Designing a minibinder against an RloB family protein

Our target is an RloB family protein: MFGRFSLNKQDKISLVFDHDEHTPQELLECFDQAKKSRYDITILFSNICFEVWILMHFEPVTAAYTRKQLFAKLSGEKYFNEEYSRNKGQKINILRDRISTAVKNANRISSPSDESTKIIKKDPYTNVNLYLKDIFQTEQY

We start from this 64-residue binder: MEKKEIVVMASKVEKVKEFLKNLDGAVLVEKDGKLYLRLKDGKLVKVYIPNDDIVSKMIEEFSQ

Co-folded model of the target and the binder:
Amino acid sequence: MFGRFSLNKQDKISLVFDHDEHTPQELLECFDQAKKSRYDITILFSNICFEVWILMHFEPVTAAYTRKQLFAKLSGEKYFNEEYSRNKGQKINILRDRISTAVKNANRISSPSDESTKIIKKDPYTNVNLYLKDIFQTEQY
Amino acid sequence: MEKKEIVVMASKVEKVKEFLKNLDGAVLVEKDGKLYLRLKDGKLVKVYIPNDDIVSKMIEEFSQ
């Protein structure tokens, strides 16, 4: 049996979302609301979408891809070698051996000092690399 | 209790804003082995504890 526990100010929340062609104002409102929250909220953000972080497991990402281009590229022989979709979680186990590569590639485009006004304009972008310890419990950092 | 670390996937801006608007006073509850935050408006938002499978969960959750 599990009890109920009130969320308190010492709890940490990692909130994950995509740029997904939202307007600058919509995105800044999200970052601002998270910053003003009484809870400790970290935003994990990717432009155009989370697949930028996925592609960085295989290669540097310096071009601004659309969502369709990313999905098509990830479906290729050098990557998943099957249709990539967000409905096939089991196929992504191959990413585990490539996490250090992804971090190296992502560190080239994101920094802890990046402000939200700059972050929302960066294409490509992901900051998942900066917060792996907050979401990836078994990895030692 | 102890400090908790939780992960929430809210792929769209509208879901992010709704979550943040109703987060104050939220309660962590468990149902059928899965964790949720019950928000101020009564809605349940599925949450995750950090683990070595979180990338898989991020991808899967965004498809839903």
């Amino acid at each position: 049996m599990f009890g109920r526990f009130s969320l308190n100010k010492q709890d940490k929340i990692s909130l994950v979302f995509d740029h997904d062609e939202h307007t600058p104002q919509e995105l800044l409102e999200c970052f601002d609301q998270a910053k003003k929250s009484r809870y400790d909220i970290t935003i994990l953000f990717s432009n155009i979408c989370f697949e930028v972080w996925i592609l960085m497991h295989f290669e540097p990402v310096t071009a601004a891809y659309t969502r369709k281009q990313l999905f098509a590229k990830l479906s290729g022989e050098k990557y998943f070698n099957e249709e990539y979709s967000r409905n096939k979680g089991q196929k992504i186990n191959i990413l585990r051996d490539r996490i250090s590569t992804a971090v190296k590639n992502a560190n080239r485009i994101s920094s802890p000092s990046d402000e939200s006004t700059k972050i929302i304009k960066k294409d490509p972008y992901t900051n998942v690399n900066l917060y792996l310890k907050d979401i990836f419990q078994t990895e030692q950092y | 209790m102890e400090k908790k670390e939780i992960v929430v996937m809210a792929s769209k801006v509208e879901k992010v804003k709704e979550f943040l608007k109703n987060l104050d006073g939220a309660v962590l509850v468990e149902k059928d082995g899965k964790l949720y935050l019950r928000l101020k408006d009564g809605k349940l938002v599925k949450v995750y504890i950090p683990n070595d499978d979180i990338v898989s969960k991020m991808i899967e959750e965004f498809s839903q």

Every structure and every mutation's effect here is a computed prediction, not a measurement.

1. We begin with V13M/D53N. V13, in the binder's first helix, rests against the target's H22, E26 and C30, while loop residue D53 forms a salt bridge with target R96. Predicted binding is about the same. Methionine trades E26 for target F17, asparagine only grazes R96, and binder K17 stops packing against target E29. Gains and losses may cancel, and we keep the starting design.

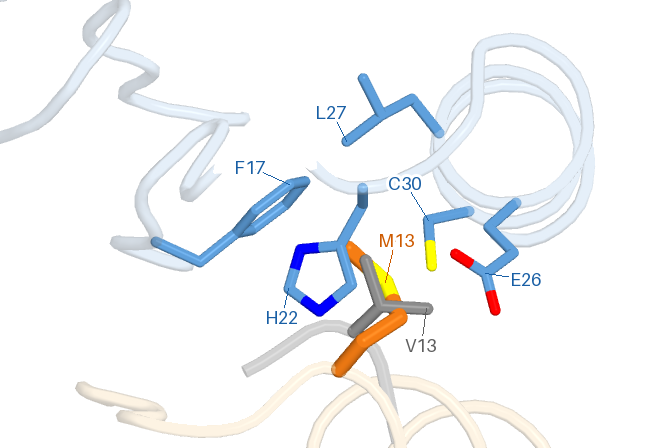
V13M beside target F17, H22, E26 and C30, with the old side chain gray, the new one orange and target residues blue. Only one of the repeated predictions is pictured each time, with dashes for its possible hydrogen bonds; the text goes by what most predictions agree on, which may be fewer bonds.

2. Next comes V29I/F62L. V29, on the binder's second strand, touches target R4, and F62, in its second helix, lies against target V16, F50 and R86. Computed binding hardly moves. Both replacements keep those partners, and L62 adds a backbone hydrogen bond to R86, so an aromatic ring seems dispensable here. Neither mutation is kept.

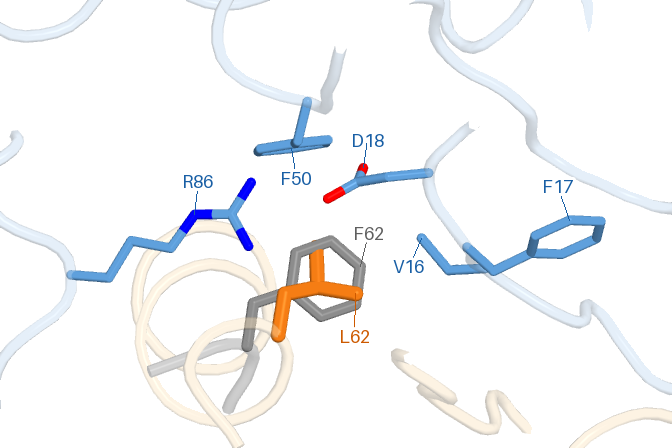
F62L among target V16, F50 and R86.

3. I6L alters the binder's first strand, where I6 pairs its backbone with target K12 and S14 and touches target I13. The predicted effect is neutral. Leucine loses the I13 contact but preserves the backbone hydrogen bonds, which may matter more than where the side chain branches.

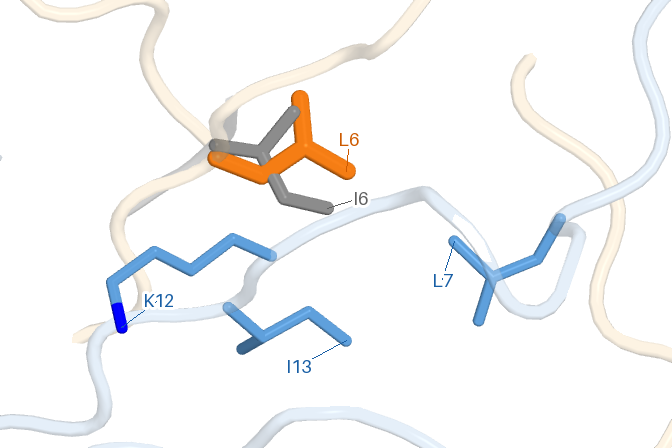
I6L near target L7, K12 and I13.

4. Now consider V13A/R38Q. Binder V13 contacts target H22, E26 and C30, and the binder's R38, on its third strand, sits near another positive charge, target R4. We see little change in computed binding. Alanine touches target F17 and H22, with a backbone hydrogen bond to the latter, and glutamine hydrogen-bonds to R4. Relieving the likely repulsion brings no evident gain in this pairing.

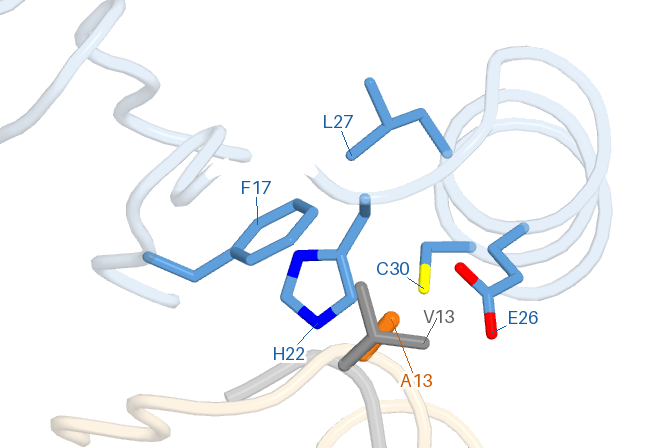
V13A with target F17, H22, E26 and C30.

5. V13A alone trims the same valine from its place against target H22, E26 and C30. Predicted binding is neither stronger nor weaker. Alanine retains only H22, through packing and a backbone hydrogen bond, which suggests that the valine's other contacts contribute little.

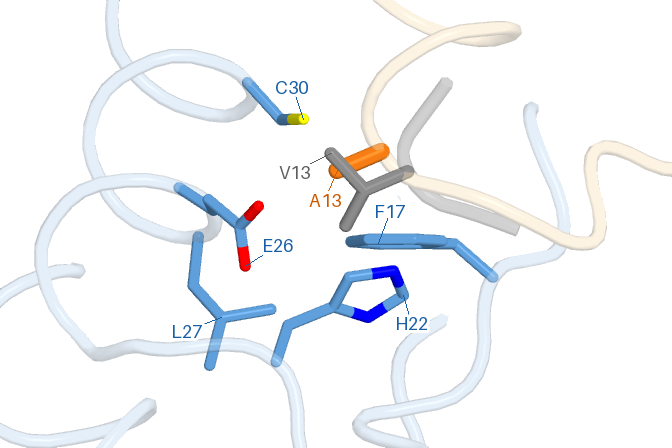
The single mutation V13A beside target H22, E26 and C30.

6. V13L offers those same three target residues a larger side chain. Computed binding stays level. Leucine keeps all three and adds target F17, although binder K17 loses its packing with target E29, as in the other position 13 variants. This site appears to tolerate nonpolar residues of quite different sizes.

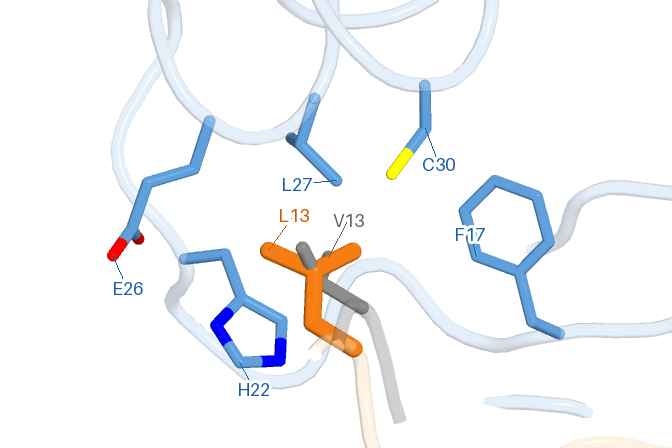
V13L among target F17, H22, E26 and C30.

7. With E5S we return to the binder's first strand, where E5 lies close to the target's D134, acid beside acid. The predicted effect is negligible. Serine hydrogen-bonds to the backbone of D134, while binder N51 loses its backbone bond to target I135. Removing the charge is apparently not enough.

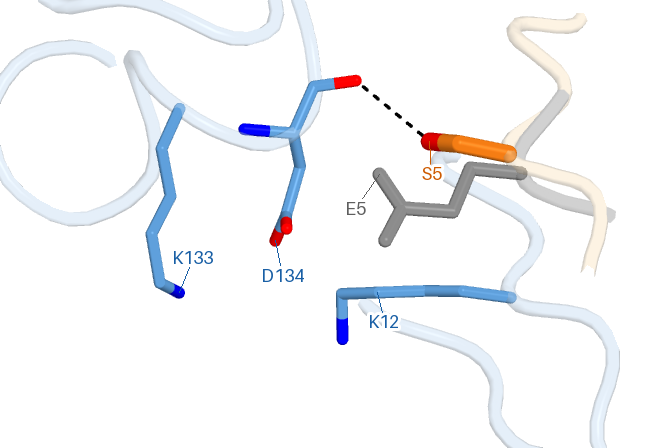
E5S near target K12, K133 and D134.

8. D53E/S63E changes two polar binder residues. D53 pairs with target R96, and S63 touches target R86 and N87, hydrogen-bonding to the R86 backbone. Predicted binding holds steady. E63 makes salt bridges with target R67 and R86, but E53 has no lasting partner. Charge pairs must compete with water, which may limit their value here.

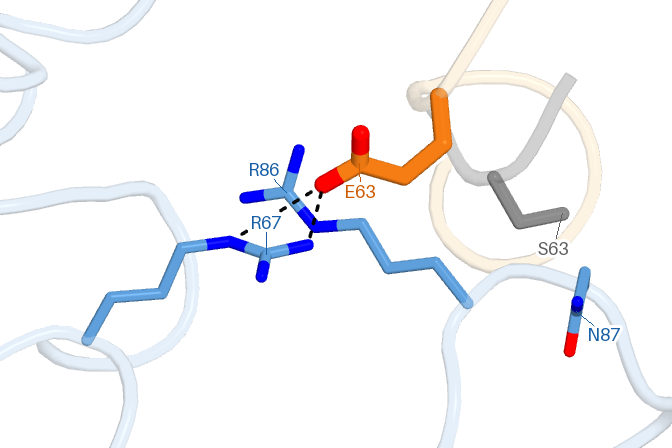
S63E with target R67, R86 and N87.

9. In E30S/E60K, the binder gives up two glutamates: E30, which leans on target F2, and E60, which just brushes target R86. This makes little difference to computed binding. S30 only skims target F2 and G3, and K60 remains at the fringe of R86, so both positions look peripheral. The starting sequence is still the best design so far.

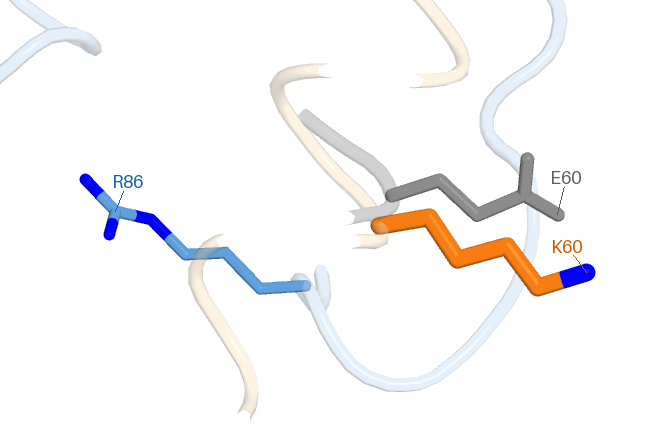
E60K beside target R86.

10. Now take E5Y/F62L. Binder E5 faces the like charge of target D134, and F62 contacts target V16, F50 and R86. Computed binding goes up, and we carry both mutations forward. Tyrosine lies against target K12 and D134, while leucine keeps its predecessor's partners and adds a backbone hydrogen bond to R86. A broad, uncharged ring plausibly supplies packing that serine could not. F62L is neutral alongside V29I, but neither of the present mutations is tested alone, so the gain belongs to the pair.

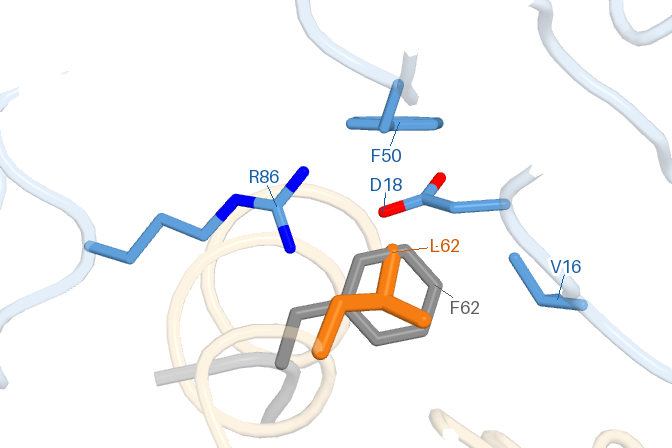
F62L with target V16, D18, F50 and R86.

11. On this new background we try E30D/V55L. Binder E30 now only grazes the target's first three residues, while V55, in the second helix, nestles against target I92, F136 and Y141. Predicted binding is essentially unchanged, and we keep neither. Aspartate finds no steady contact, and leucine exchanges Y141 for target F50, perhaps an even trade of aromatic neighbours.

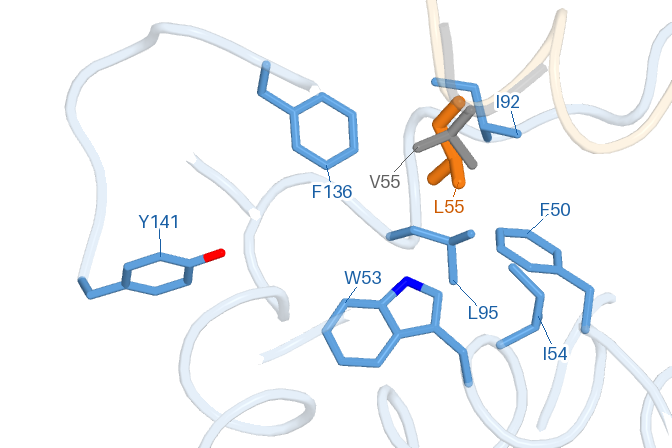
V55L among target F50, I92, F136 and Y141.

12. M9V replaces a methionine on the binder's first strand that touches target V16. The predicted effect is positive, making this the best design so far. Valine touches the same V16, and binder F19 loses contact with target L15, so the contacts do not explain the gain. One possibility is that valine, which is beta-branched and favors strands, steadies the segment that pairs with the target.

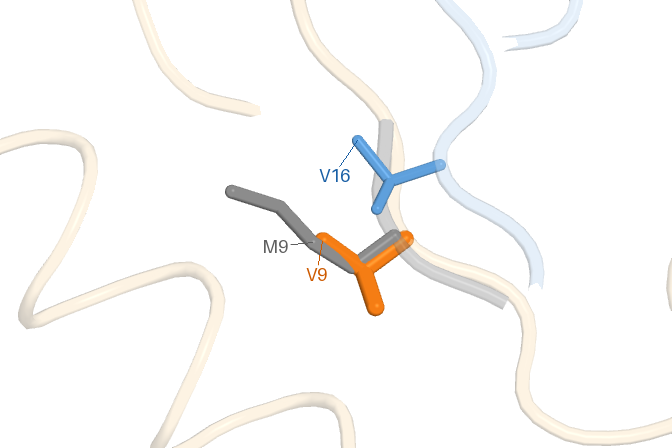
M9V next to target V16.

13. A10I/V55I enlarges two binder side chains. A10 meets target V16 through a backbone hydrogen bond, and V55 at this point contacts target F50, I92 and F136. Predicted binding is stronger, and both mutations stay. I10 keeps the backbone bond and adds packing against target L15, while I55 retains all three partners. Binder F19 and L20 also pick up L15, though binder V16 loses it. Fuller hydrophobic packing is the likely reason, but we cannot divide the credit between the sites.

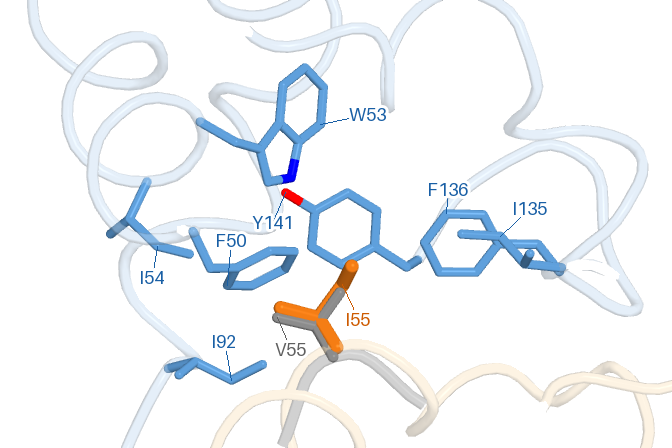
V55I among target F50, W53, I92 and F136.

14. K3Y changes a loop lysine near the binder's N terminus that rests on target Q10. Computed binding goes down, so lysine stays. Tyrosine still touches Q10, and elsewhere binder D52 swaps a hydrogen bond to target T138 for one to target R96. The contacts give no clear explanation, although losing a positive charge near target D11 might be costly.

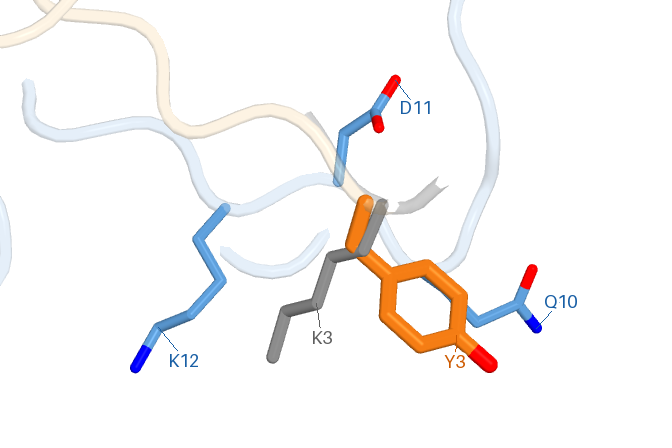
K3Y near target Q10, D11 and K12.

15. K4T/I10T puts threonine toward each end of the binder's first strand. K4 packs against target D11 and forms a salt bridge with it, and I10 lies against target L15. Predicted binding is far weaker, and the variant is set aside. The backbone hydrogen bonds at both positions survive, but the salt bridge and both packing contacts vanish. The binder's first helix also loses some contact with target F17 and C30. Strand pairing seems to need side-chain support, though we cannot tell which mutation costs more.

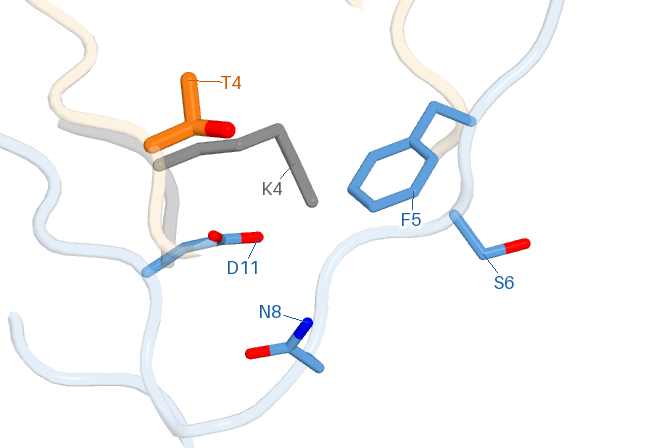
K4T with target F5, N8 and D11.

16. E60H alters the binder's second helix, where E60 now touches target K88. The predicted effect is neutral, and glutamate remains. Histidine leaves K88 and makes only glancing contact with target R86. As with lysine earlier, this fits a position on the rim of the interface.

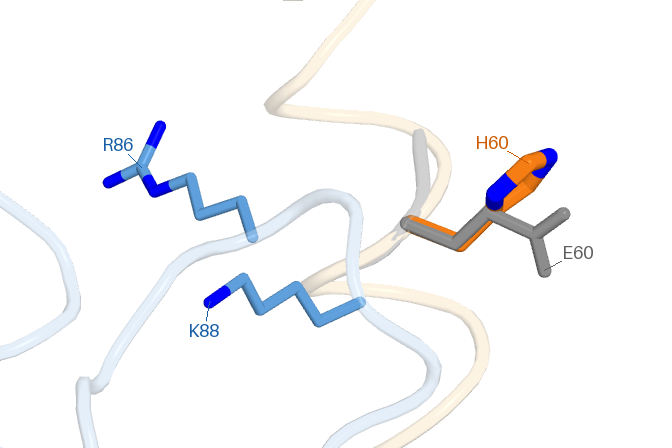
E60H beside target R86 and K88.

The best design overall is variant 13, carrying E5Y/M9V/A10I/V55I/F62L, and its predicted binding is far stronger than that of the starting design. Its sequence is: MEKKYIVVVISKVEKVKEFLKNLDGAVLVEKDGKLYLRLKDGKLVKVYIPNDDIISKMIEELSQ

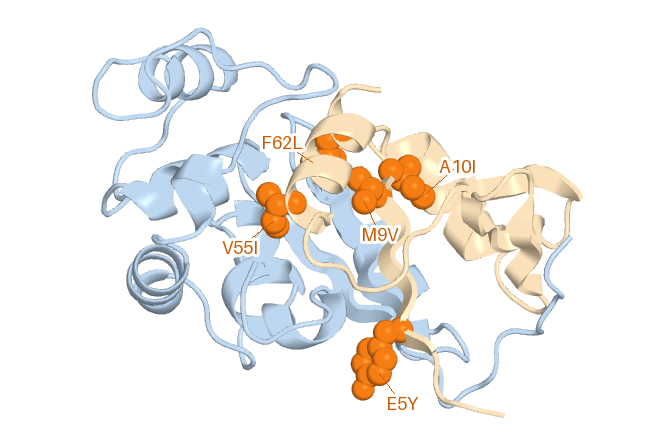
The final complex, with the target pale blue, the binder pale orange and side chains that differ from the start as orange spheres.

So what does this target want? The predictions favor a binder strand, residues 4 to 10, whose backbone pairs with target K12, S14 and V16. Along it they favor valine at 9 and, within the combinations tried, lysine at 4 opposite target D11, an uncharged aromatic at 5 against target K12 and D134, and a bulky hydrophobic residue at 10 against target L15. In the binder's second helix, the favored design has aliphatic side chains: isoleucine at 55 facing target F50, I92 and F136, and leucine at 62 facing F50 and R86.

Binder position 13 accepts several nonpolar residues, and the polar swaps at 30, 38, 53, 60 and 63 bring no predicted gain. The changes to avoid, on these predictions, are tyrosine in place of K3 and the paired threonines at 4 and 10, which preserve the strand's hydrogen bonds but strip away its side-chain contacts at both ends.